The starting design is an 89-residue minibinder that lays two helices across its target, a CBS domain-containing protein from the Terrabacteria group. All structures and binding outcomes described here are computed predictions, not measurements.

Target sequence: MAARRAGGPNRRGDGTGRDGRNRPACRFPKSAGGCIVGVMATVGEVMSTSLHYVNPTTTVGEAVALMAQHRIGSTLVMEGTRLAGIFTERDTVRALSNSHDAPAHEVSSWMTPDPMTVSPEDSVDSALKTMLDHNFRHLPVMQGGEVVGIVSIRDLARA

Starting binder sequence: QKDKKLSKKKLKKILKPVFELIFDNEEDFQERIIKEIRARYRKRRREAEEDEELREELEEIEKKIVEVIEEEYEEKEEAIEKWLKEIDQ

This is the structural model for those sequences.
Amino acid sequence: MAARRAGGPNRRGDGTGRDGRNRPACRFPKSAGGCIVGVMATVGEVMSTSLHYVNPTTTVGEAVALMAQHRIGSTLVMEGTRLAGIFTERDTVRALSNSHDAPAHEVSSWMTPDPMTVSPEDSVDSALKTMLDHNFRHLPVMQGGEVVGIVSIRDLARA
Amino acid sequence: QKDKKLSKKKLKKILKPVFELIFDNEEDFQERIIKEIRARYRKRRREAEEDEELREELEEIEKKIVEVIEEEYEEKEEAIEKWLKEIDQ
């Protein structure tokens, strides 16, 4: 569980112990900070920081084209500096399935408004569980009231 | 009037190539991503050693993730193909 299986950034890099892992040492109490060295990737380490924005009046067709051009599955919907929503490939599926003229509709009609978010310090596993529990495939990453990234279920699962 | 039809034709002209690009980019990508995720979760199960509860949890999470990714592609393909067929009529 919270074992001391890995040192911090290899402060312990003695280098020669091929099997520095199966040492007799460090059969850890979980709370002993000196022995516990497990680093789960954080959202901040795997998030995309190459962000693409649309506004609420951008059409579904325009948003889909932007997502295809940049090979991304979601885009942020911004009102000025405020995160108004997130528009995703799943929203596209919903829109196309419900209306033949959906590509001319505004993304604000199909987006997830005021979306759930995560922080860069959240663990990959906790964010992944949030996605699975709420049936989300993308989440904006917020820090200090600003959007600093976006993660997908694919990003989190590969970490 | 016929503004709505003209809008549909214009949108189709713009979007059909975009949708085709999406299909071309995703098919091989999906298979590679699933393979990578399965390998990642096999490694995580090995690292869990004898913790059977953790190994079972990791297996269930992997299964759910793979299902989501497979469904994501299928949903997108079906909706887009249906839309393209209907707009042509």

The binder's first helix runs from the target's Pro103, past Val64 and Ala68, to salt bridges with Arg154, Arg158 and Asp125. The second returns over the target's Ile153, Arg137, Glu89 and Leu96. Each step changes binder residues in the incumbent, the best design so far.

What happens when Ser7 goes to Pro, Val68 to Tyr, Glu75 to Gln and Glu86 to Gln? On the target, Val68 rests against Arg137 and Ile153, Glu75 pairs with Arg137, and Glu86 hydrogen-bonds to His100.

The design comes out far behind in the prediction. Tyr68 adds hydrogen bonds to target Arg90 and nearby backbone, but Gln75 loses the salt bridge, Gln86 loses the hydrogen bond, and the binder shifts. Those losses, the bulky ring or a helix-breaking proline could be responsible.

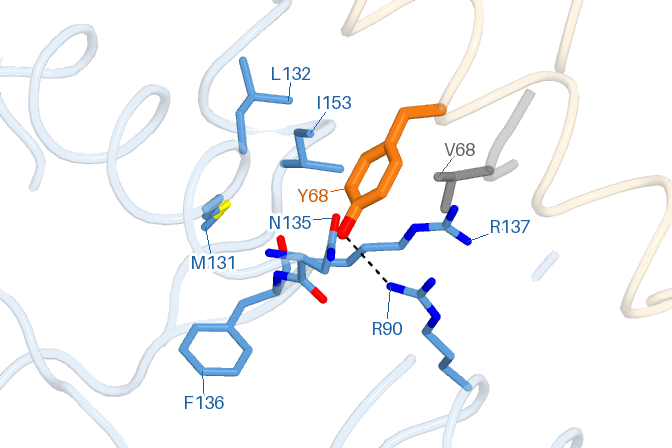
Val68 to Tyr, with the old side chain gray, the new one orange, and target residues including Arg90, Arg137 and Ile153 blue. The close-ups each come from a single predicted structure, whose polar contacts are dashed; the text counts only contacts that most of the models share.

How about Lys10 to Glu, Ile33 to Thr and Trp83 to Phe? Ile33 lies against target Arg158, while Trp83 covers target Leu96, His100 and Pro103 and hydrogen-bonds to the His100 backbone.

This version is expected to be a weaker binder. Thr33 meets target Arg154 instead, and Phe83, which lacks a hydrogen-bond donor, keeps only Leu96. Thinner packing around target His100 and Pro103 may contribute.

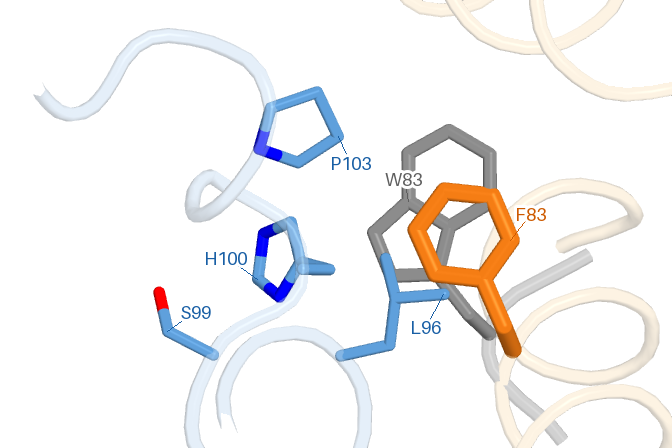
Trp83 to Phe beside target Leu96, His100 and Pro103.

What follows from Ile65 to Val, Val68 to Ile and Tyr73 to Phe? Ile65 touches target Leu128 and Ala157, Val68 touches Arg137 and Ile153, and Tyr73 has no lasting partner.

The step comes out ahead in the prediction, and all three changes enter the incumbent. Val65 trades target Leu128 for Ile153, and Ile68 keeps its partners. Moving a little bulk one turn along the helix plausibly improves the fit, though no change is tested alone.

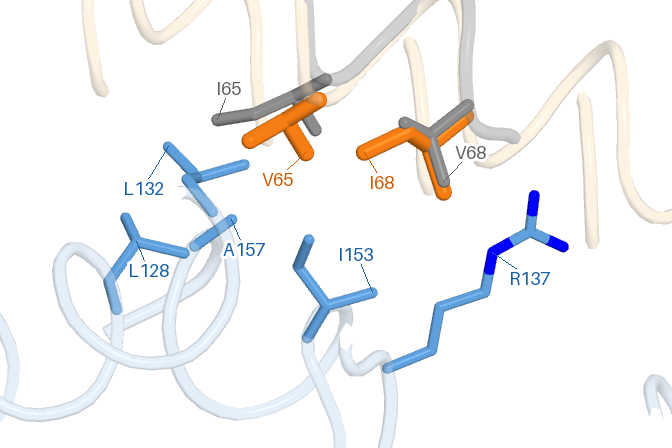
Ile65 to Val and Val68 to Ile among target Leu128, Arg137, Ile153 and Ala157.

Does it matter if Phe29 goes to Asn, Arg44 to Lys and Ala79 to Gly? On the target, these respectively graze Arg154, pair with Asp125 and rest on Val93.

The prediction is about level, so the incumbent stays. Asn29 loses contact and Gly79 only brushes Val93, but Lys44 keeps the salt bridge, suggesting that either positive side chain can serve.

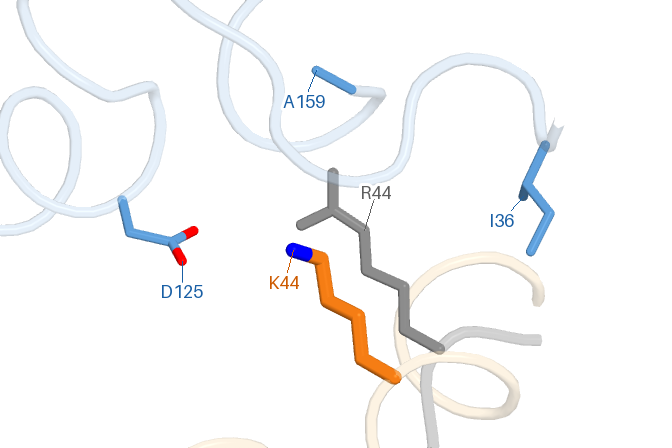
Arg44 to Lys near target Asp125 and Ala159.

Where do Glu53 to Met, Leu54 to Asp and Lys76 to Arg lead? The first two touch target Lys30 and Phe28, respectively, while Lys76 lies on target Val93 and pairs with Glu89.

They leave the design behind in the prediction. Met53 moves to target Asp125, Asp54 loses contact, and Arg76 keeps its bridge but approaches target Arg154. Repulsion there, or the lost leucine packing, may be the cost.

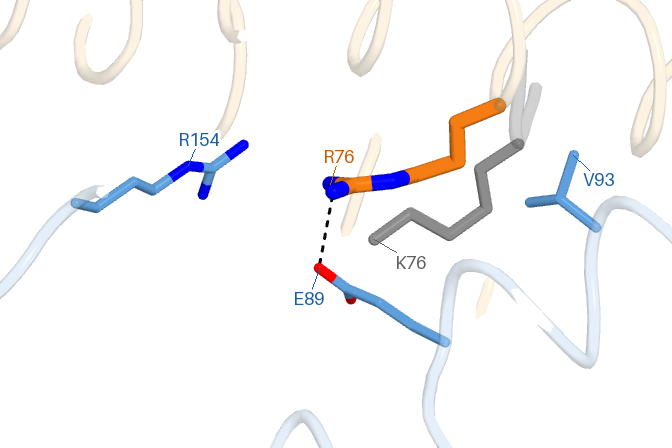
Lys76 to Arg with target Glu89, Val93 and Arg154.

What of Phe29 to Glu, Ile37 to Arg, Glu53 to Gln and Glu57 to Asp? Phe29 skims target Arg154, Ile37 sits against Ala157 and Arg158, and the glutamates reach Lys30 and Phe28.

A weaker binder is expected. Positions 53 and 57 disengage, Arg37 keeps only Ala157, and binder Glu36 loses its bridge to target Arg158. A positive charge probably sits poorly beside that arginine.

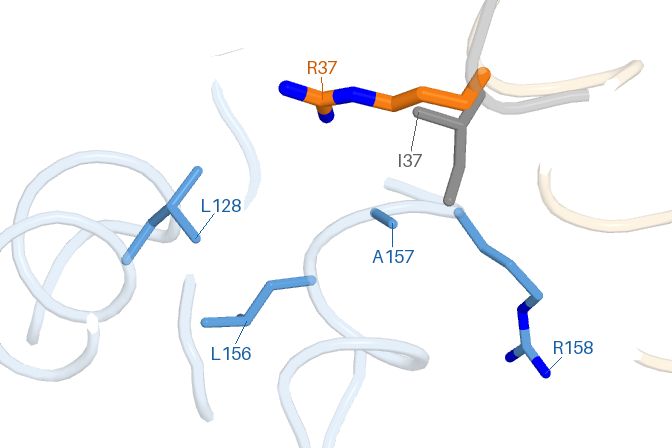
Ile37 to Arg facing target Ala157 and Arg158.

How do Val18 to Ala, Lys76 to Arg and Trp83 to Phe fare together? Val18 covers target Val64 and Ala65, Lys76 holds Glu89 and Val93, and Trp83 spans Leu96, His100 and Pro103.

The trio comes out behind in the prediction. Ala18 makes only glancing contact, Arg76 leaves Val93, and Phe83 retains just Leu96. Several packing losses may be adding up.

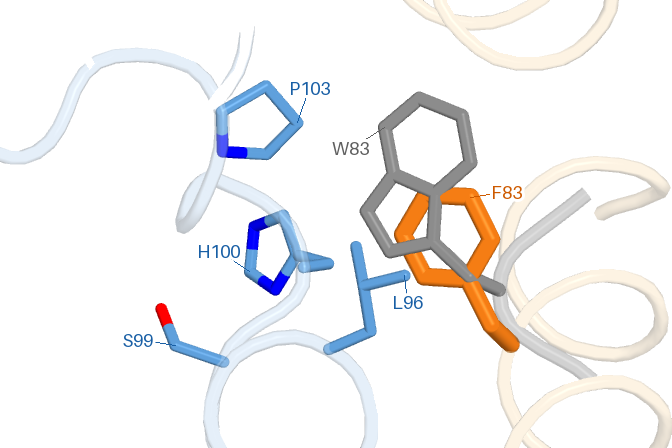
Trp83 to Phe with target Leu96, Ser99, His100 and Pro103.

What comes of Lys2 to Pro, Asp28 to Glu, Lys43 to Glu and Glu72 to Asp? Only Glu72 steadily touches the target, bridging Arg137 and Arg154.

The result is expected to be a stronger binder, and all four changes carry forward. Asp72 keeps only the Arg137 bridge, binder Glu75 loses its own, and binder Lys64 gains target Leu132. The shorter acid may fit better, but the contacts do not clearly explain the gain.

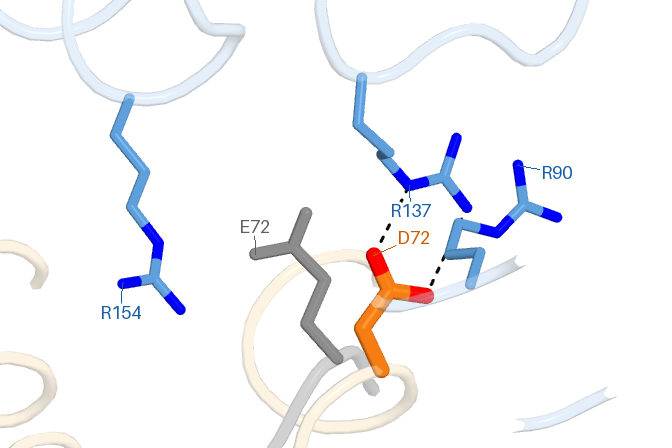
Glu72 to Asp amid target Arg90, Arg137 and Arg154.

How does this incumbent respond to Lys76 to Gln, Trp83 to Phe and Leu84 to Lys? Lys76 pairs with target Glu89, Trp83 bonds to the His100 backbone, and Leu84 has no regular partner.

The variant falls behind in the prediction. Gln76 still touches target Val93, and Phe83 touches Leu96 and Pro103, but both polar links disappear. Losing them together is a plausible cause.

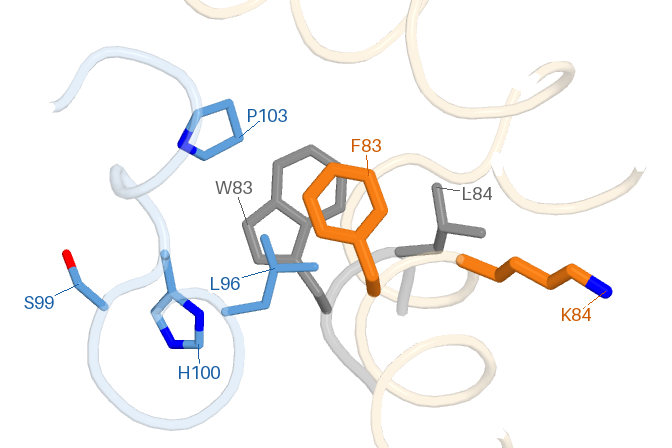
Trp83 to Phe and Leu84 to Lys near target Leu96, His100 and Pro103.

What effect have Lys4 to Arg, Ile14 to Ala and Glu86 to Gly? In the incumbent, none of these consistently meets the target.

Binding is expected to be about the same, and the changes are not kept. Gly86 just brushes target His100, so little of the interface seems to depend on these side chains.

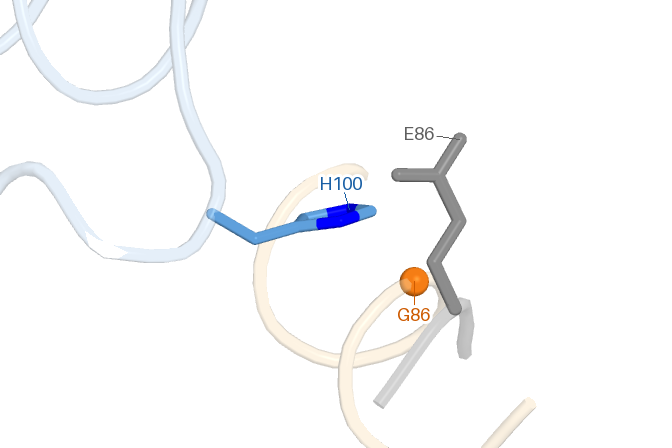
Glu86 to Gly beside target His100.

And Leu21 to Glu, Glu28 to Asp, Phe29 to Tyr and Glu50 to Tyr? Leu21 rests on target Ala68 and Phe29 grazes Arg154, while the others lack stable contacts.

The prediction is roughly a tie, leaving the incumbent in place. Tyr29 settles against target Arg154 and Tyr50 against Phe28, while Glu21 loosens from Ala68. Gains and losses may cancel.

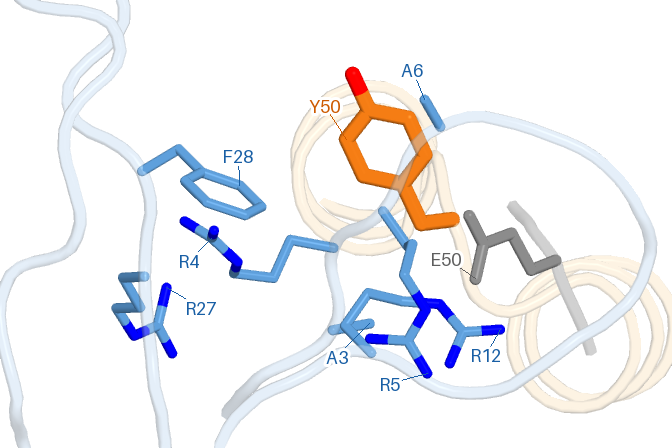
Glu50 to Tyr with target residues including Arg27 and Phe28.

What if Leu21 goes to Ile, Glu26 to Asp, Glu49 to Arg and Lys76 to Asp? Their target partners include Ala68, Arg154, Met1 and Glu89, respectively.

A much weaker binder is expected. The first three lose their contacts, and Asp76 pairs with target Arg90 instead of Glu89. The reversed charge may help pull the second helix out of position, since binder Ile68 and Ile69 also leave target Ile153 and Arg154.

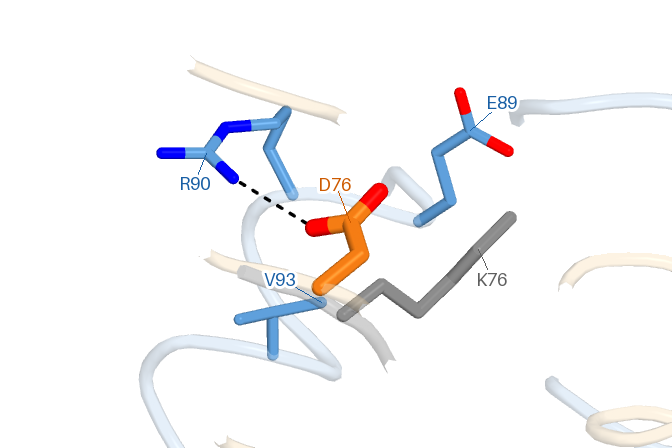
Lys76 to Asp among target Glu89, Arg90 and Val93.

Which way do Gln30 to Arg, Glu49 to Lys and Ile68 to Asp move things? Gln30 has no settled contact, Glu49 touches target Met1, and Ile68 lies on Arg137 and Ile153.

In the prediction, this step lands far behind. Asp68 forms salt bridges with target Arg90 and Arg137 but gives up Ile153. The new pairs probably cannot repay the lost hydrophobic packing and the cost of stripping water from an acid.

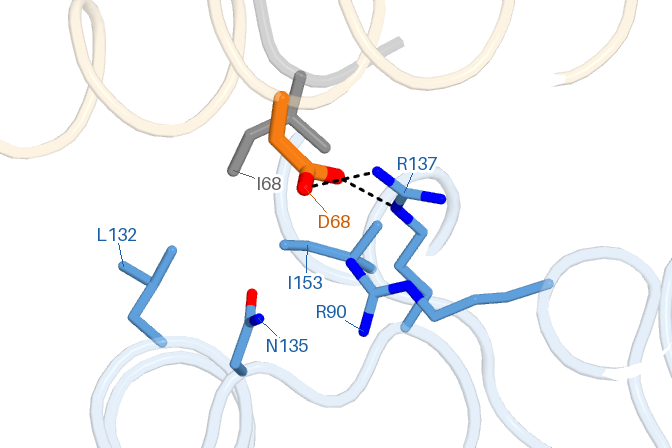
Ile68 to Asp against target Arg90, Arg137 and Ile153.

How does a design with Val18 to Ala, Ile22 to Phe, Glu50 to Asp and Trp83 to Phe compare? Val18 contacts target Val64 and Ala65, Ile22 contacts Ala68, and Trp83 occupies the His100 patch.

It comes out about even in the prediction and is not adopted. Ala18 keeps Ala65, Phe83 keeps Leu96 and Pro103, and Phe22 adds target Met67. That larger ring may offset the two smaller side chains.

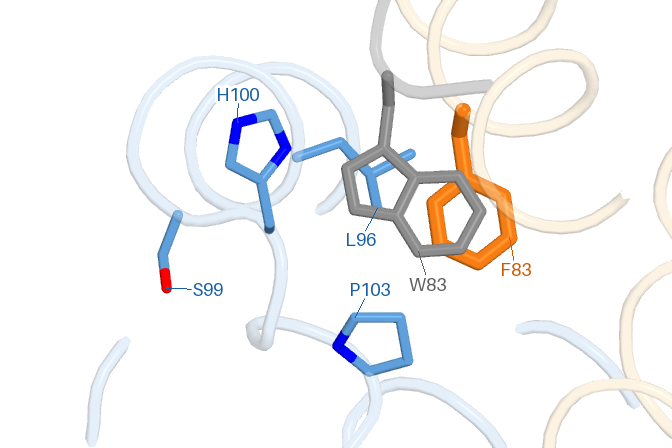
Trp83 to Phe alongside target Leu96, His100 and Pro103.

What results from Lys8 to Thr, Ile33 to Trp, Glu36 to Gln and Arg44 to Phe? Lys8 touches target His100 and Ile33 touches Arg154 and Arg158, while Glu36 and Arg44 pair with target Arg158 and Asp125.

This design is expected to be a far weaker binder. Thr8 disengages, Trp33 keeps only Arg154, and both salt bridges vanish. Removing complementary charges likely loosens the first helix.

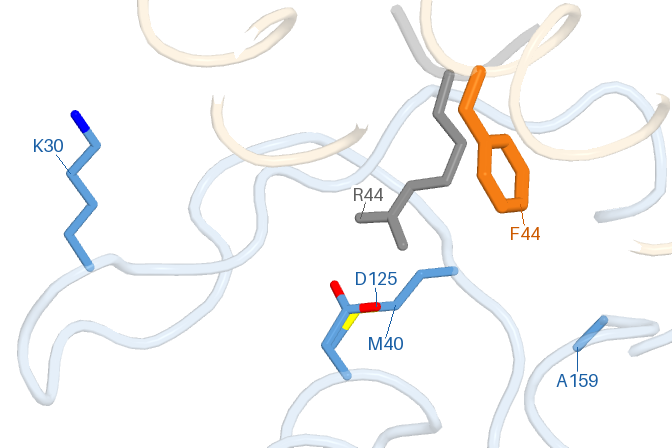
Arg44 to Phe near target Met40, Asp125 and Ala159.

What about Phe19 to Val, Ile68 to Val, Asp72 to Glu and Glu86 to Arg? Phe19 lies on target Val64, Ile68 on Arg137 and Ile153, and Asp72 pairs with Arg137.

The combination comes out far behind in the prediction. Val19 loses contact, Val68 keeps its partners, Glu72 switches its bridge to target Arg154, and Arg86 bonds to the target's Leu96 backbone. Losing the aromatic ring while undoing two adopted changes may explain the drop.

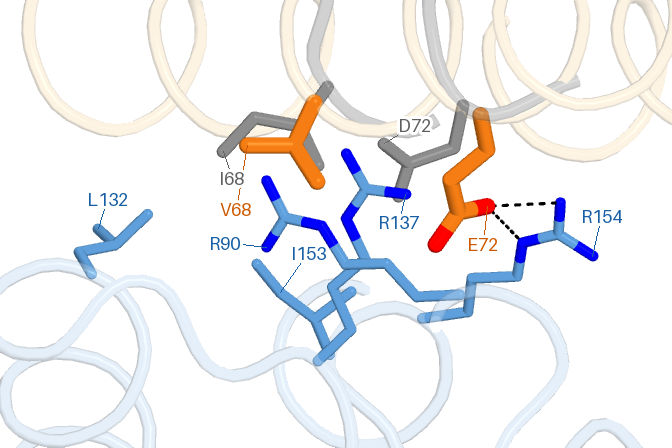
Ile68 to Val and Asp72 to Glu with target Arg137, Ile153 and Arg154.

The best design overall therefore carries Ile65 to Val, Val68 to Ile and Tyr73 to Phe, together with Lys2 to Pro, Asp28 to Glu, Lys43 to Glu and Glu72 to Asp. It is expected to be a far stronger binder than the start, and its interface is modelled with confidence.

Final binder sequence: QPDKKLSKKKLKKILKPVFELIFDNEEEFQERIIKEIRARYRERRREAEEDEELREELEEIEKKVVEIIEEDFEEKEEAIEKWLKEIDQ

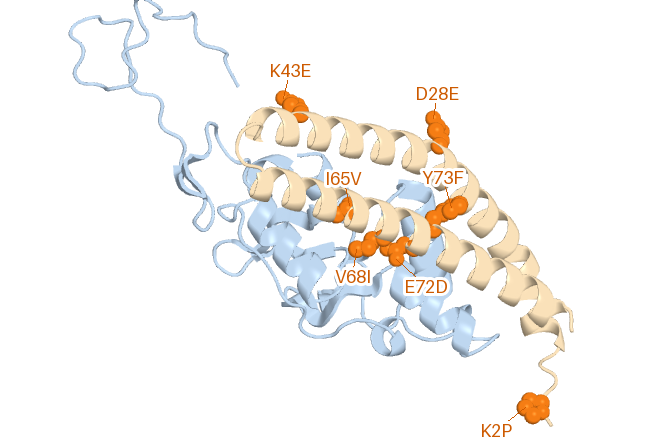
The final complex, with the target pale blue, the binder pale orange, and side chains that differ from the start as orange spheres.

Because changes always come in groups, lessons about single positions remain inferences. The predictions favor hydrophobic packing along both binder helices: Phe19 on target Val64, Ile37 on Ala157, and the compact, branched Val65 and Ile68 on Ile153. Binder Trp83 suits the target's Leu96, His100 and Pro103, although Phe is tolerated in one combination.

They also favor matched charges, with acids at binder positions 26, 36 and 72 facing target Arg154, Arg158 and Arg137, Arg or Lys at 44 facing Asp125, and Lys at 76 facing Glu89. They argue against Tyr or Asp at binder position 68, Arg at 37, replacing Lys76, and giving up several established contacts at once, even when new hydrogen bonds or salt bridges appear in exchange.